Interviewer: The target is a DUF4168 domain-containing protein, with this sequence: MAAPIDRPDADISSIAPPSNSALRPDTNNIPSEKVTQFVNVYLQVVALIERREGELQATETESESLRIQRDIETAAIALIETAGLTRQEYLQLLSLANVDPEFGEQVATLIQETAS

The starting binder is a nanobody: EVQLVESGGGLVQPGGSLRLSCVGSGRLDFAFFSGWYRQAPGQEPEFLARIFRRGSTNYADSVKGRFTISRDLAKSTVYLQMDYLKPEDTAVYYCNAWLLGPEGNAWGQGTQVTVSS

Where do they meet?

Designer: Mostly on the target's helices. Numbering runs sequentially along each chain, without an antibody scheme. The binder's CDR1 loop covers a hydrophobic surface around target Tyr42, Val46 and Val107, CDR2 faces the acidic Glu50 and Glu53, and CDR3 lies against Gln69, Ile72 and Glu73. All structures and effects here are computed, not measured. Each mutant is compared with the reference, meaning the best design so far.

Interviewer: Does F30N, in CDR1, strengthen or weaken the complex?

Designer: Neither, by prediction, so the reference stays. Binder Phe30 sits among target Ala97, Val107, Ile111 and their neighbours, while the small, polar asparagine only grazes target Tyr42 in a shifted pose. The contacts don't explain why that loss costs so little.

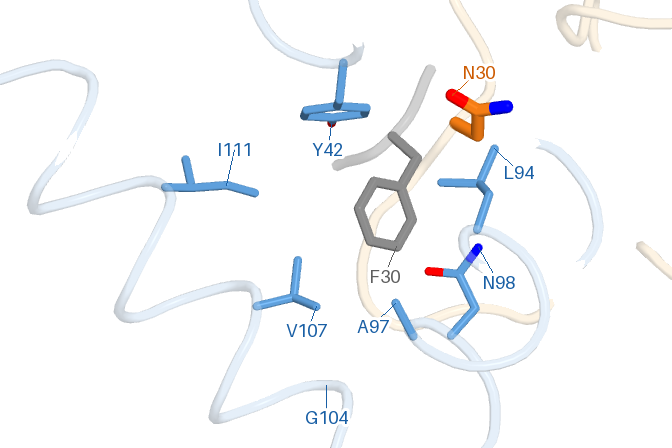
F30N near target Tyr42, Val107 and Ile111, with the old side chain gray, the new one orange and target residues blue. In every panel, a dashed line is a polar contact in that particular model; the discussion ignores those that don't recur across predictions.

Interviewer: Is E103S, in CDR3, an upgrade over the reference?

Designer: Yes, a predicted upgrade, and it becomes the reference. Neither the glutamate nor the serine holds a steady contact, so the benefit of removing the charge is probably indirect. Binder framework residues Pro45 and Tyr94 now reach target Ile5, and binder Phe30 trades its backbone hydrogen bond to target Tyr42 for packing.

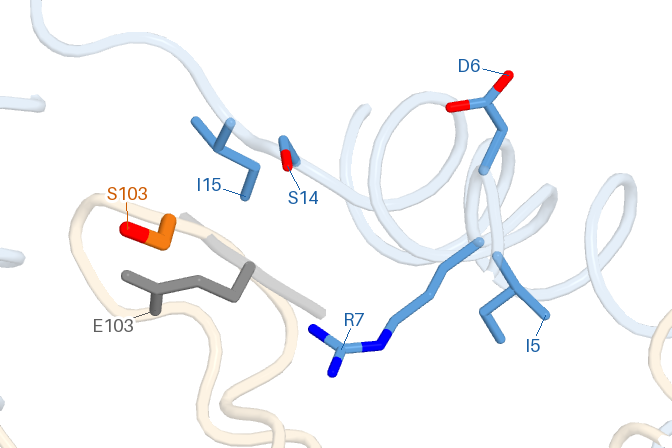
E103S, with target Ile5, Asp6 and Arg7.

Interviewer: Do F33Q in CDR1, plus R50L and S56Y in CDR2, render the binder less effective?

Designer: Yes, far less effective in the prediction, and none is kept. Binder Phe33 rests against target Gln69, which glutamine hardly reaches. Leucine meets target Ala3 but gives up arginine's salt bridge to Glu62 and hydrogen bond to Ser65. Tyrosine leans on target Gln57 without serine's hydrogen bonds to Glu53 and Gln57. Losing those polar links plausibly hurts, but the pose also moves, and no single substitution can be blamed.

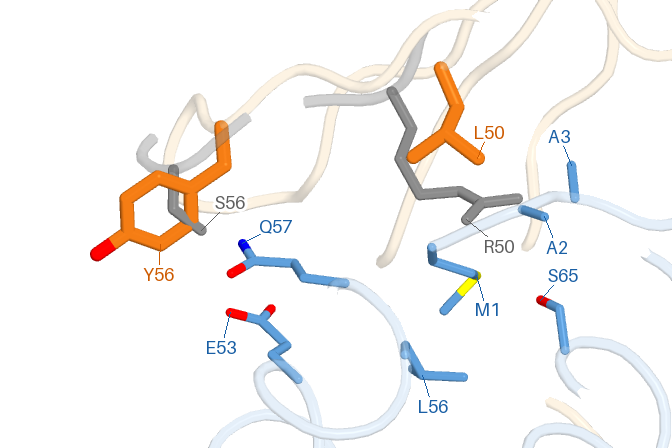
R50L and S56Y, with target Ala3, Glu53, Gln57 and Ser65.

Interviewer: Does G26D, in CDR1, strengthen or weaken the complex?

Designer: It's predicted to weaken it, so glycine stays. The glycine just brushes target Asn98, whereas aspartate lies against Asn98 and Val99. Elsewhere, binder Pro45 and Tyr94 leave target Ile5, and binder Asn58 leaves target Gln57. The local gain may not repay those distant losses.

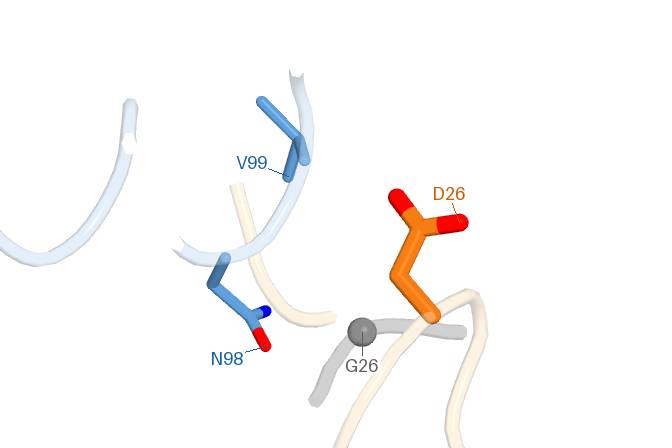
G26D beside target Asn98 and Val99.

Interviewer: Is F52S, in CDR2, an upgrade for binding?

Designer: No, a predicted downgrade, and it's dropped. The phenylalanine ring spreads over target Glu53, Leu56 and Gln57, while serine offers a hydrogen bond to Glu53. Binder Phe33 leaves target Gln69 for Glu53 and Leu56. Covering this stretch of helix seems to be worth more than the new bond.

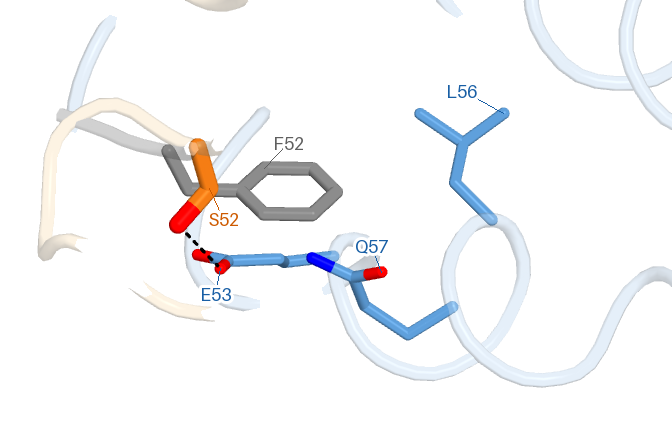
F52S, with target Glu53, Leu56 and Gln57.

Interviewer: Does F30W render the binder less effective?

Designer: No, it's modelled as about equally effective, and the reference is unchanged. Tryptophan keeps phenylalanine's contacts with target Tyr42, Asn98, Val107 and Ile111, and exchanges Ala97 for Leu94. The patch apparently accepts a larger ring without rewarding it.

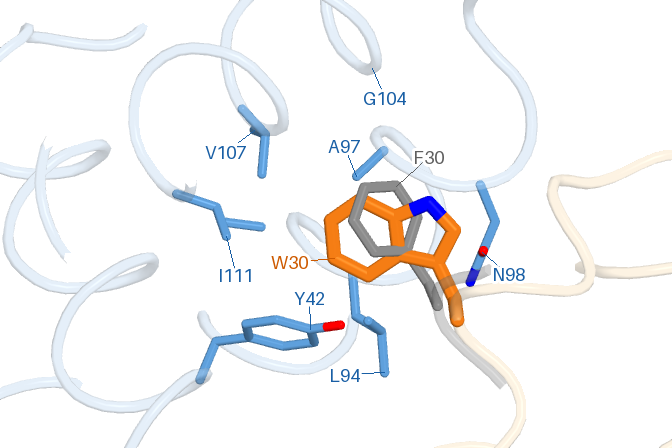
F30W among target Tyr42, Leu94, Asn98, Val107 and Ile111.

Interviewer: Is the complex stronger or weaker with F32L, in CDR1?

Designer: Predicted strength is about the same, so it isn't carried forward. Leucine keeps the ring's contacts with target Val45, Val46 and Ile49 but loses Tyr42. As the pose shifts, binder Arg53 and the Phe30 backbone hydrogen-bond to that tyrosine, while other hydrogen bonds break. The gains and losses may cancel.

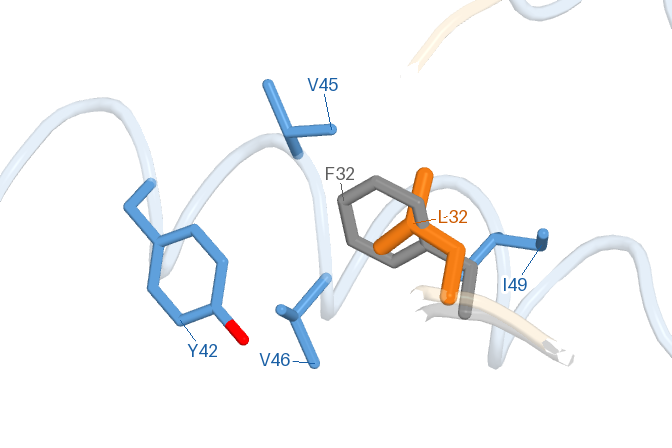
F32L, with target Tyr42, Val45, Val46 and Ile49.

Interviewer: Is F30I an upgrade over the reference?

Designer: No, it's a computed downgrade, and phenylalanine stays. Isoleucine touches target Leu94 and Asn98 but loses Tyr42, Ala97, Val107 and Ile111. Lost coverage can't be the whole reason, because asparagine is tolerated in the starting design. Perhaps isoleucine's branching next to the backbone fits this loop poorly.

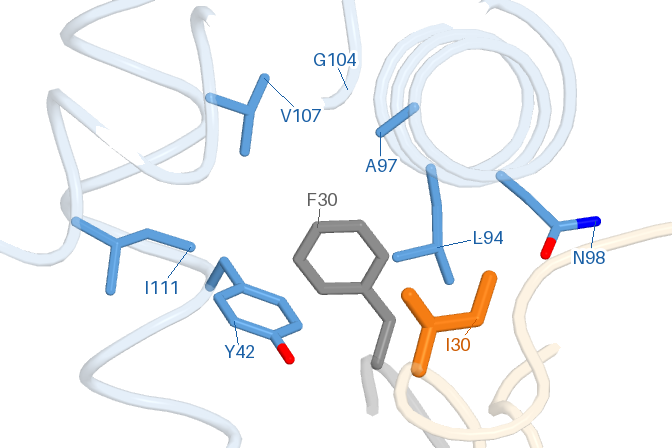
F30I, with target Tyr42, Leu94, Asn98 and Val107.

Interviewer: Does F32Y, together with S103N and N105D in CDR3, make the binder less effective?

Designer: No, more effective by prediction, and this mutant becomes the reference. Tyrosine keeps phenylalanine's hydrophobic contacts and adds a hydrogen bond to target Tyr90. Binder Asn103 skims target Arg87, where serine has no steady partner. Binder Asp105 replaces faint contacts with target Asp9 and Gln69 by a position near Glu73, normally unfavorable since both are negative. The pose shifts too, bringing binder Leu100 against target Tyr90 and Leu91. The credit belongs to the set.

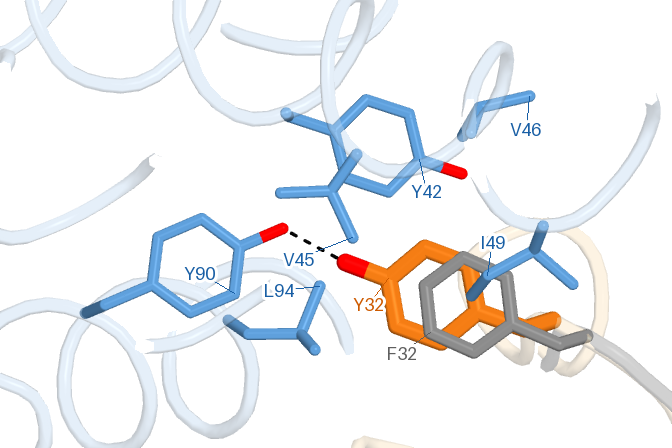
F32Y, with target Tyr42, Val45, Val46, Ile49 and Tyr90.

Interviewer: Does L100I, in CDR3, strengthen or weaken the complex?

Designer: It strengthens the modelled complex and joins the reference. Leucine lies against target Glu73, Tyr90 and Leu91. In a shifted pose, isoleucine settles on Tyr42, Val45 and Val46, with its backbone hydrogen-bonded to Tyr90. Binder Tyr32 vacates that hydrophobic patch and now sits by target Glu50 and Glu53, while binder Asp29 and Phe30 gain contacts with target Tyr42. Moving one methyl branch seems to reorganize how CDR1 and CDR3 share the surface.

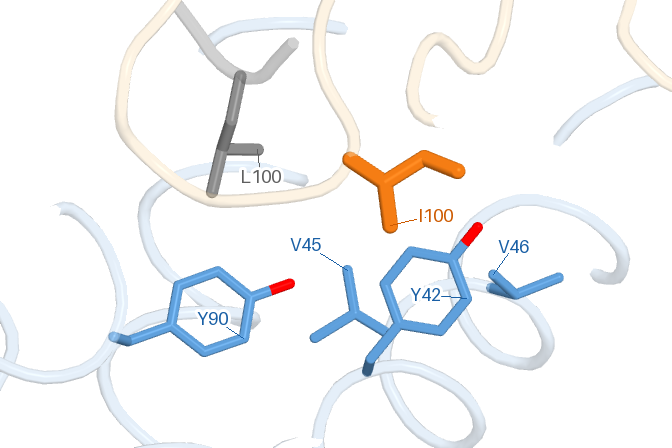
L100I, with the old binder laid onto the new pose, beside target Tyr42, Val45, Val46 and Tyr90.

Interviewer: Is R54K in CDR2, combined with I100L and N103S, an upgrade?

Designer: No, a large predicted downgrade, so the reference stands. Lysine stays against target Glu50 but lacks arginine's salt bridge to Glu53. Leucine sits at target Glu73 and Ala76, away from isoleucine's patch, and binder Tyr32 moves back there. Serine loses asparagine's contact with target Leu91. This looks like the previous rearrangement coming undone, though the substitutions' shares can't be separated.

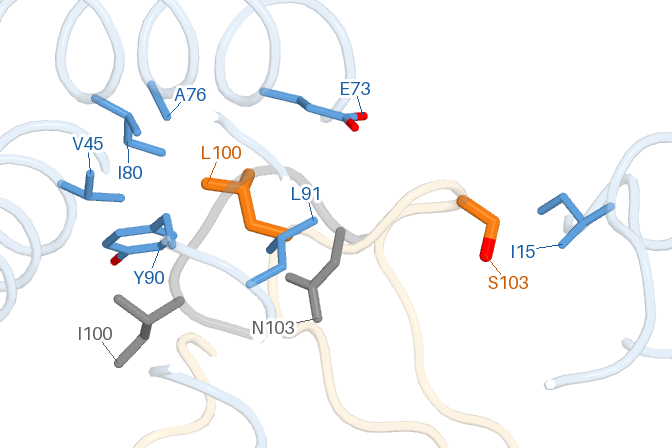
I100L and N103S, with the old binder laid onto the new pose, near target Glu73, Ala76, Tyr90 and Leu91.

Interviewer: Does R50A render the binder less effective?

Designer: Yes, it's expected to be far less effective, and it's discarded. Binder Arg50 forms a salt bridge with target Glu62 and a hydrogen bond with Ser65, and alanine's methyl group can do neither. That's a likely cause, but the mutant can't be placed reliably on the target, so its contacts are unknown.

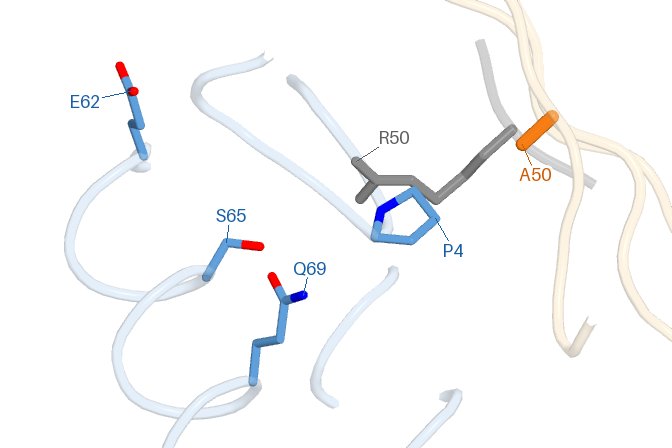
R50A, with target Glu62, Ser65 and Gln69.

Interviewer: Does going back with Y32F strengthen or weaken the complex?

Designer: It greatly weakens the predicted complex, so tyrosine stays. Binder Tyr32 lies along target Ile49, Glu50 and Glu53, hydrogen-bonding to Glu53. Without the hydroxyl, the ring returns to Tyr42, Val45 and Val46, and binder Arg54 switches its salt bridge from target Glu53 to Glu50. The hydroxyl probably holds the ring at the acidic edge, clear of the patch that binder Ile100 uses.

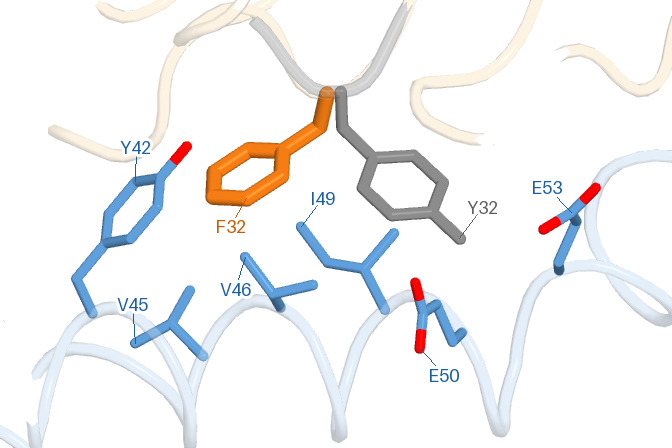
Y32F, with target Tyr42, Val46, Ile49, Glu50 and Glu53.

Interviewer: Is N58Y, in CDR2, an upgrade for binding?

Designer: No, it's modelled as a downgrade and isn't kept. Asparagine rests on target Gln57, whereas tyrosine hydrogen-bonds to the backbone of Thr59. Meanwhile, binder Arg54 and Ser56 lose their polar links to target Glu53, with the arginine turning to Glu50. The new bond apparently disturbs a more useful network.

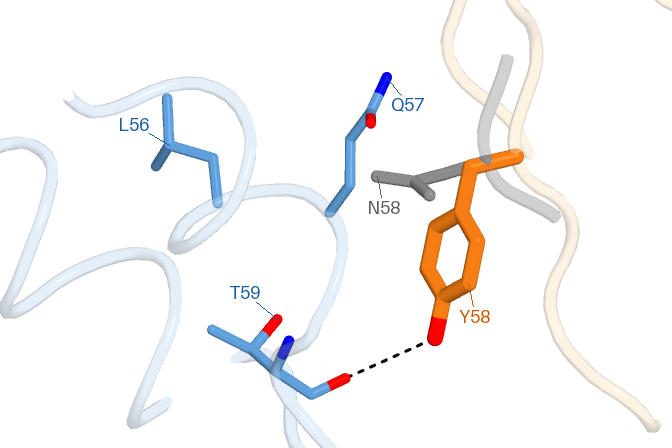
N58Y beside target Leu56, Gln57 and Thr59.

Interviewer: Does R54F leave the binder less effective?

Designer: Yes, far less, according to the prediction, and arginine stays. The ring still touches target Glu50 but cannot replace the salt bridge to Glu53. Salt bridges from binder Arg53 to target Glu50 and from binder Asp105 to target Arg70 also disappear. Contact alone seems insufficient on this acidic surface.

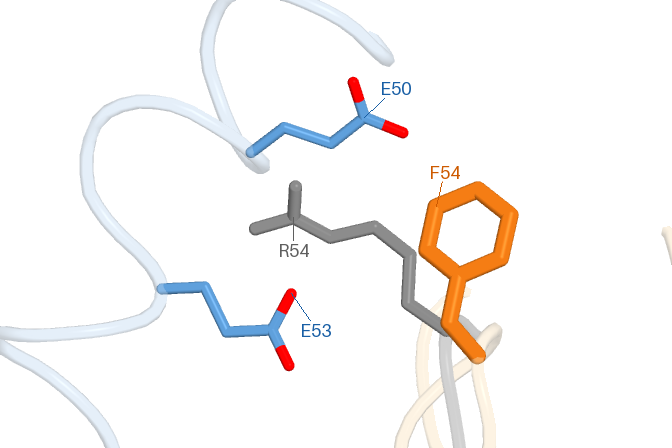
R54F, with target Glu50 and Glu53.

Interviewer: And next door, does R53F strengthen or weaken the complex?

Designer: It sharply weakens it, as computed, so the reference holds. Both side chains touch target Val46, but only arginine pairs with Glu50. The pose shifts, and binder Tyr32 leaves target Glu50 for Tyr42. That suggests the charge helps position the neighbouring loop too.

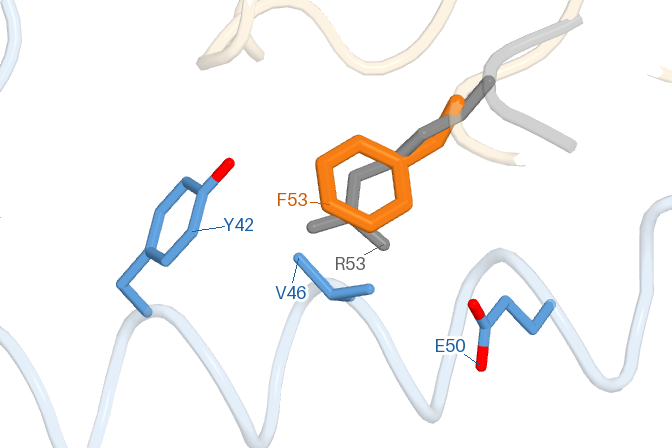
R53F, with target Tyr42, Val46 and Glu50.

Interviewer: Is the combination of Y32I, R50L and R54L an upgrade?

Designer: No, it's a large predicted downgrade, and it's set aside. These aliphatic side chains can't supply the tyrosine's hydrogen bond to target Glu53 or the arginines' salt bridges to Glu62 and Glu53. No dependable pose emerges, so that explanation is an inference from the reference's contacts.

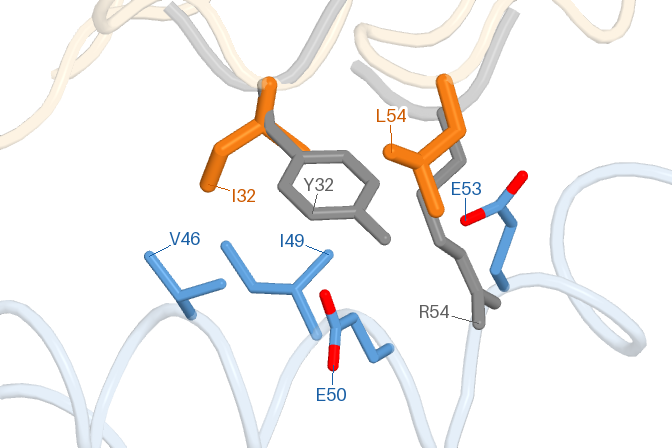
Y32I and R54L, with the mutant laid onto the earlier design's pose, near target Val46, Ile49, Glu50 and Glu53.

Interviewer: Which design comes out best overall?

Designer: The one carrying F32Y, L100I, E103N and N105D relative to the start. Its predicted binding is far better than the starting binder's, and its interface is modelled with confidence. Its sequence is: EVQLVESGGGLVQPGGSLRLSCVGSGRLDFAYFSGWYRQAPGQEPEFLARIFRRGSTNYADSVKGRFTISRDLAKSTVYLQMDYLKPEDTAVYYCNAWLIGPNGDAWGQGTQVTVSS

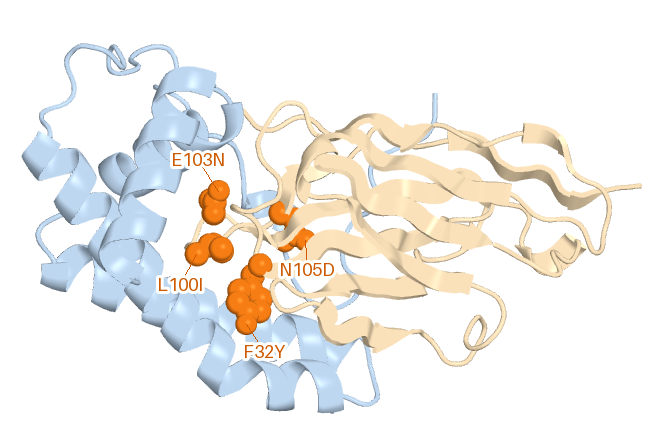
The whole final complex, with the target pale blue, the binder pale orange and side chains that differ from the start as orange spheres.

Interviewer: So what does this target want from a binder?

Designer: The predictions favor arginines at binder positions 50, 53 and 54, paired respectively with target Glu62, Glu50 and Glu53. Among them, they favor a ring at binder position 52, covering target Leu56 and Gln57.

They also favor isoleucine at binder position 100, on target Tyr42, Val45 and Val46, together with tyrosine at binder position 32, where that hydrophobic surface turns acidic. Binder position 30 accepts phenylalanine or tryptophan, and even asparagine in the starting design, while position 103 does better with serine than glutamate. Binder Trp98 and Pro102 make broad contacts, but no mutant tests them.

The substitutions to avoid, on these predictions, are hydrophobic replacements for the arginines, removal of the Tyr32 hydroxyl once Ile100 is present, and G26D, F30I, F52S and N58Y. Several of those make a new local contact and still lower predicted binding, so a substitution is best judged by what happens across the whole interface.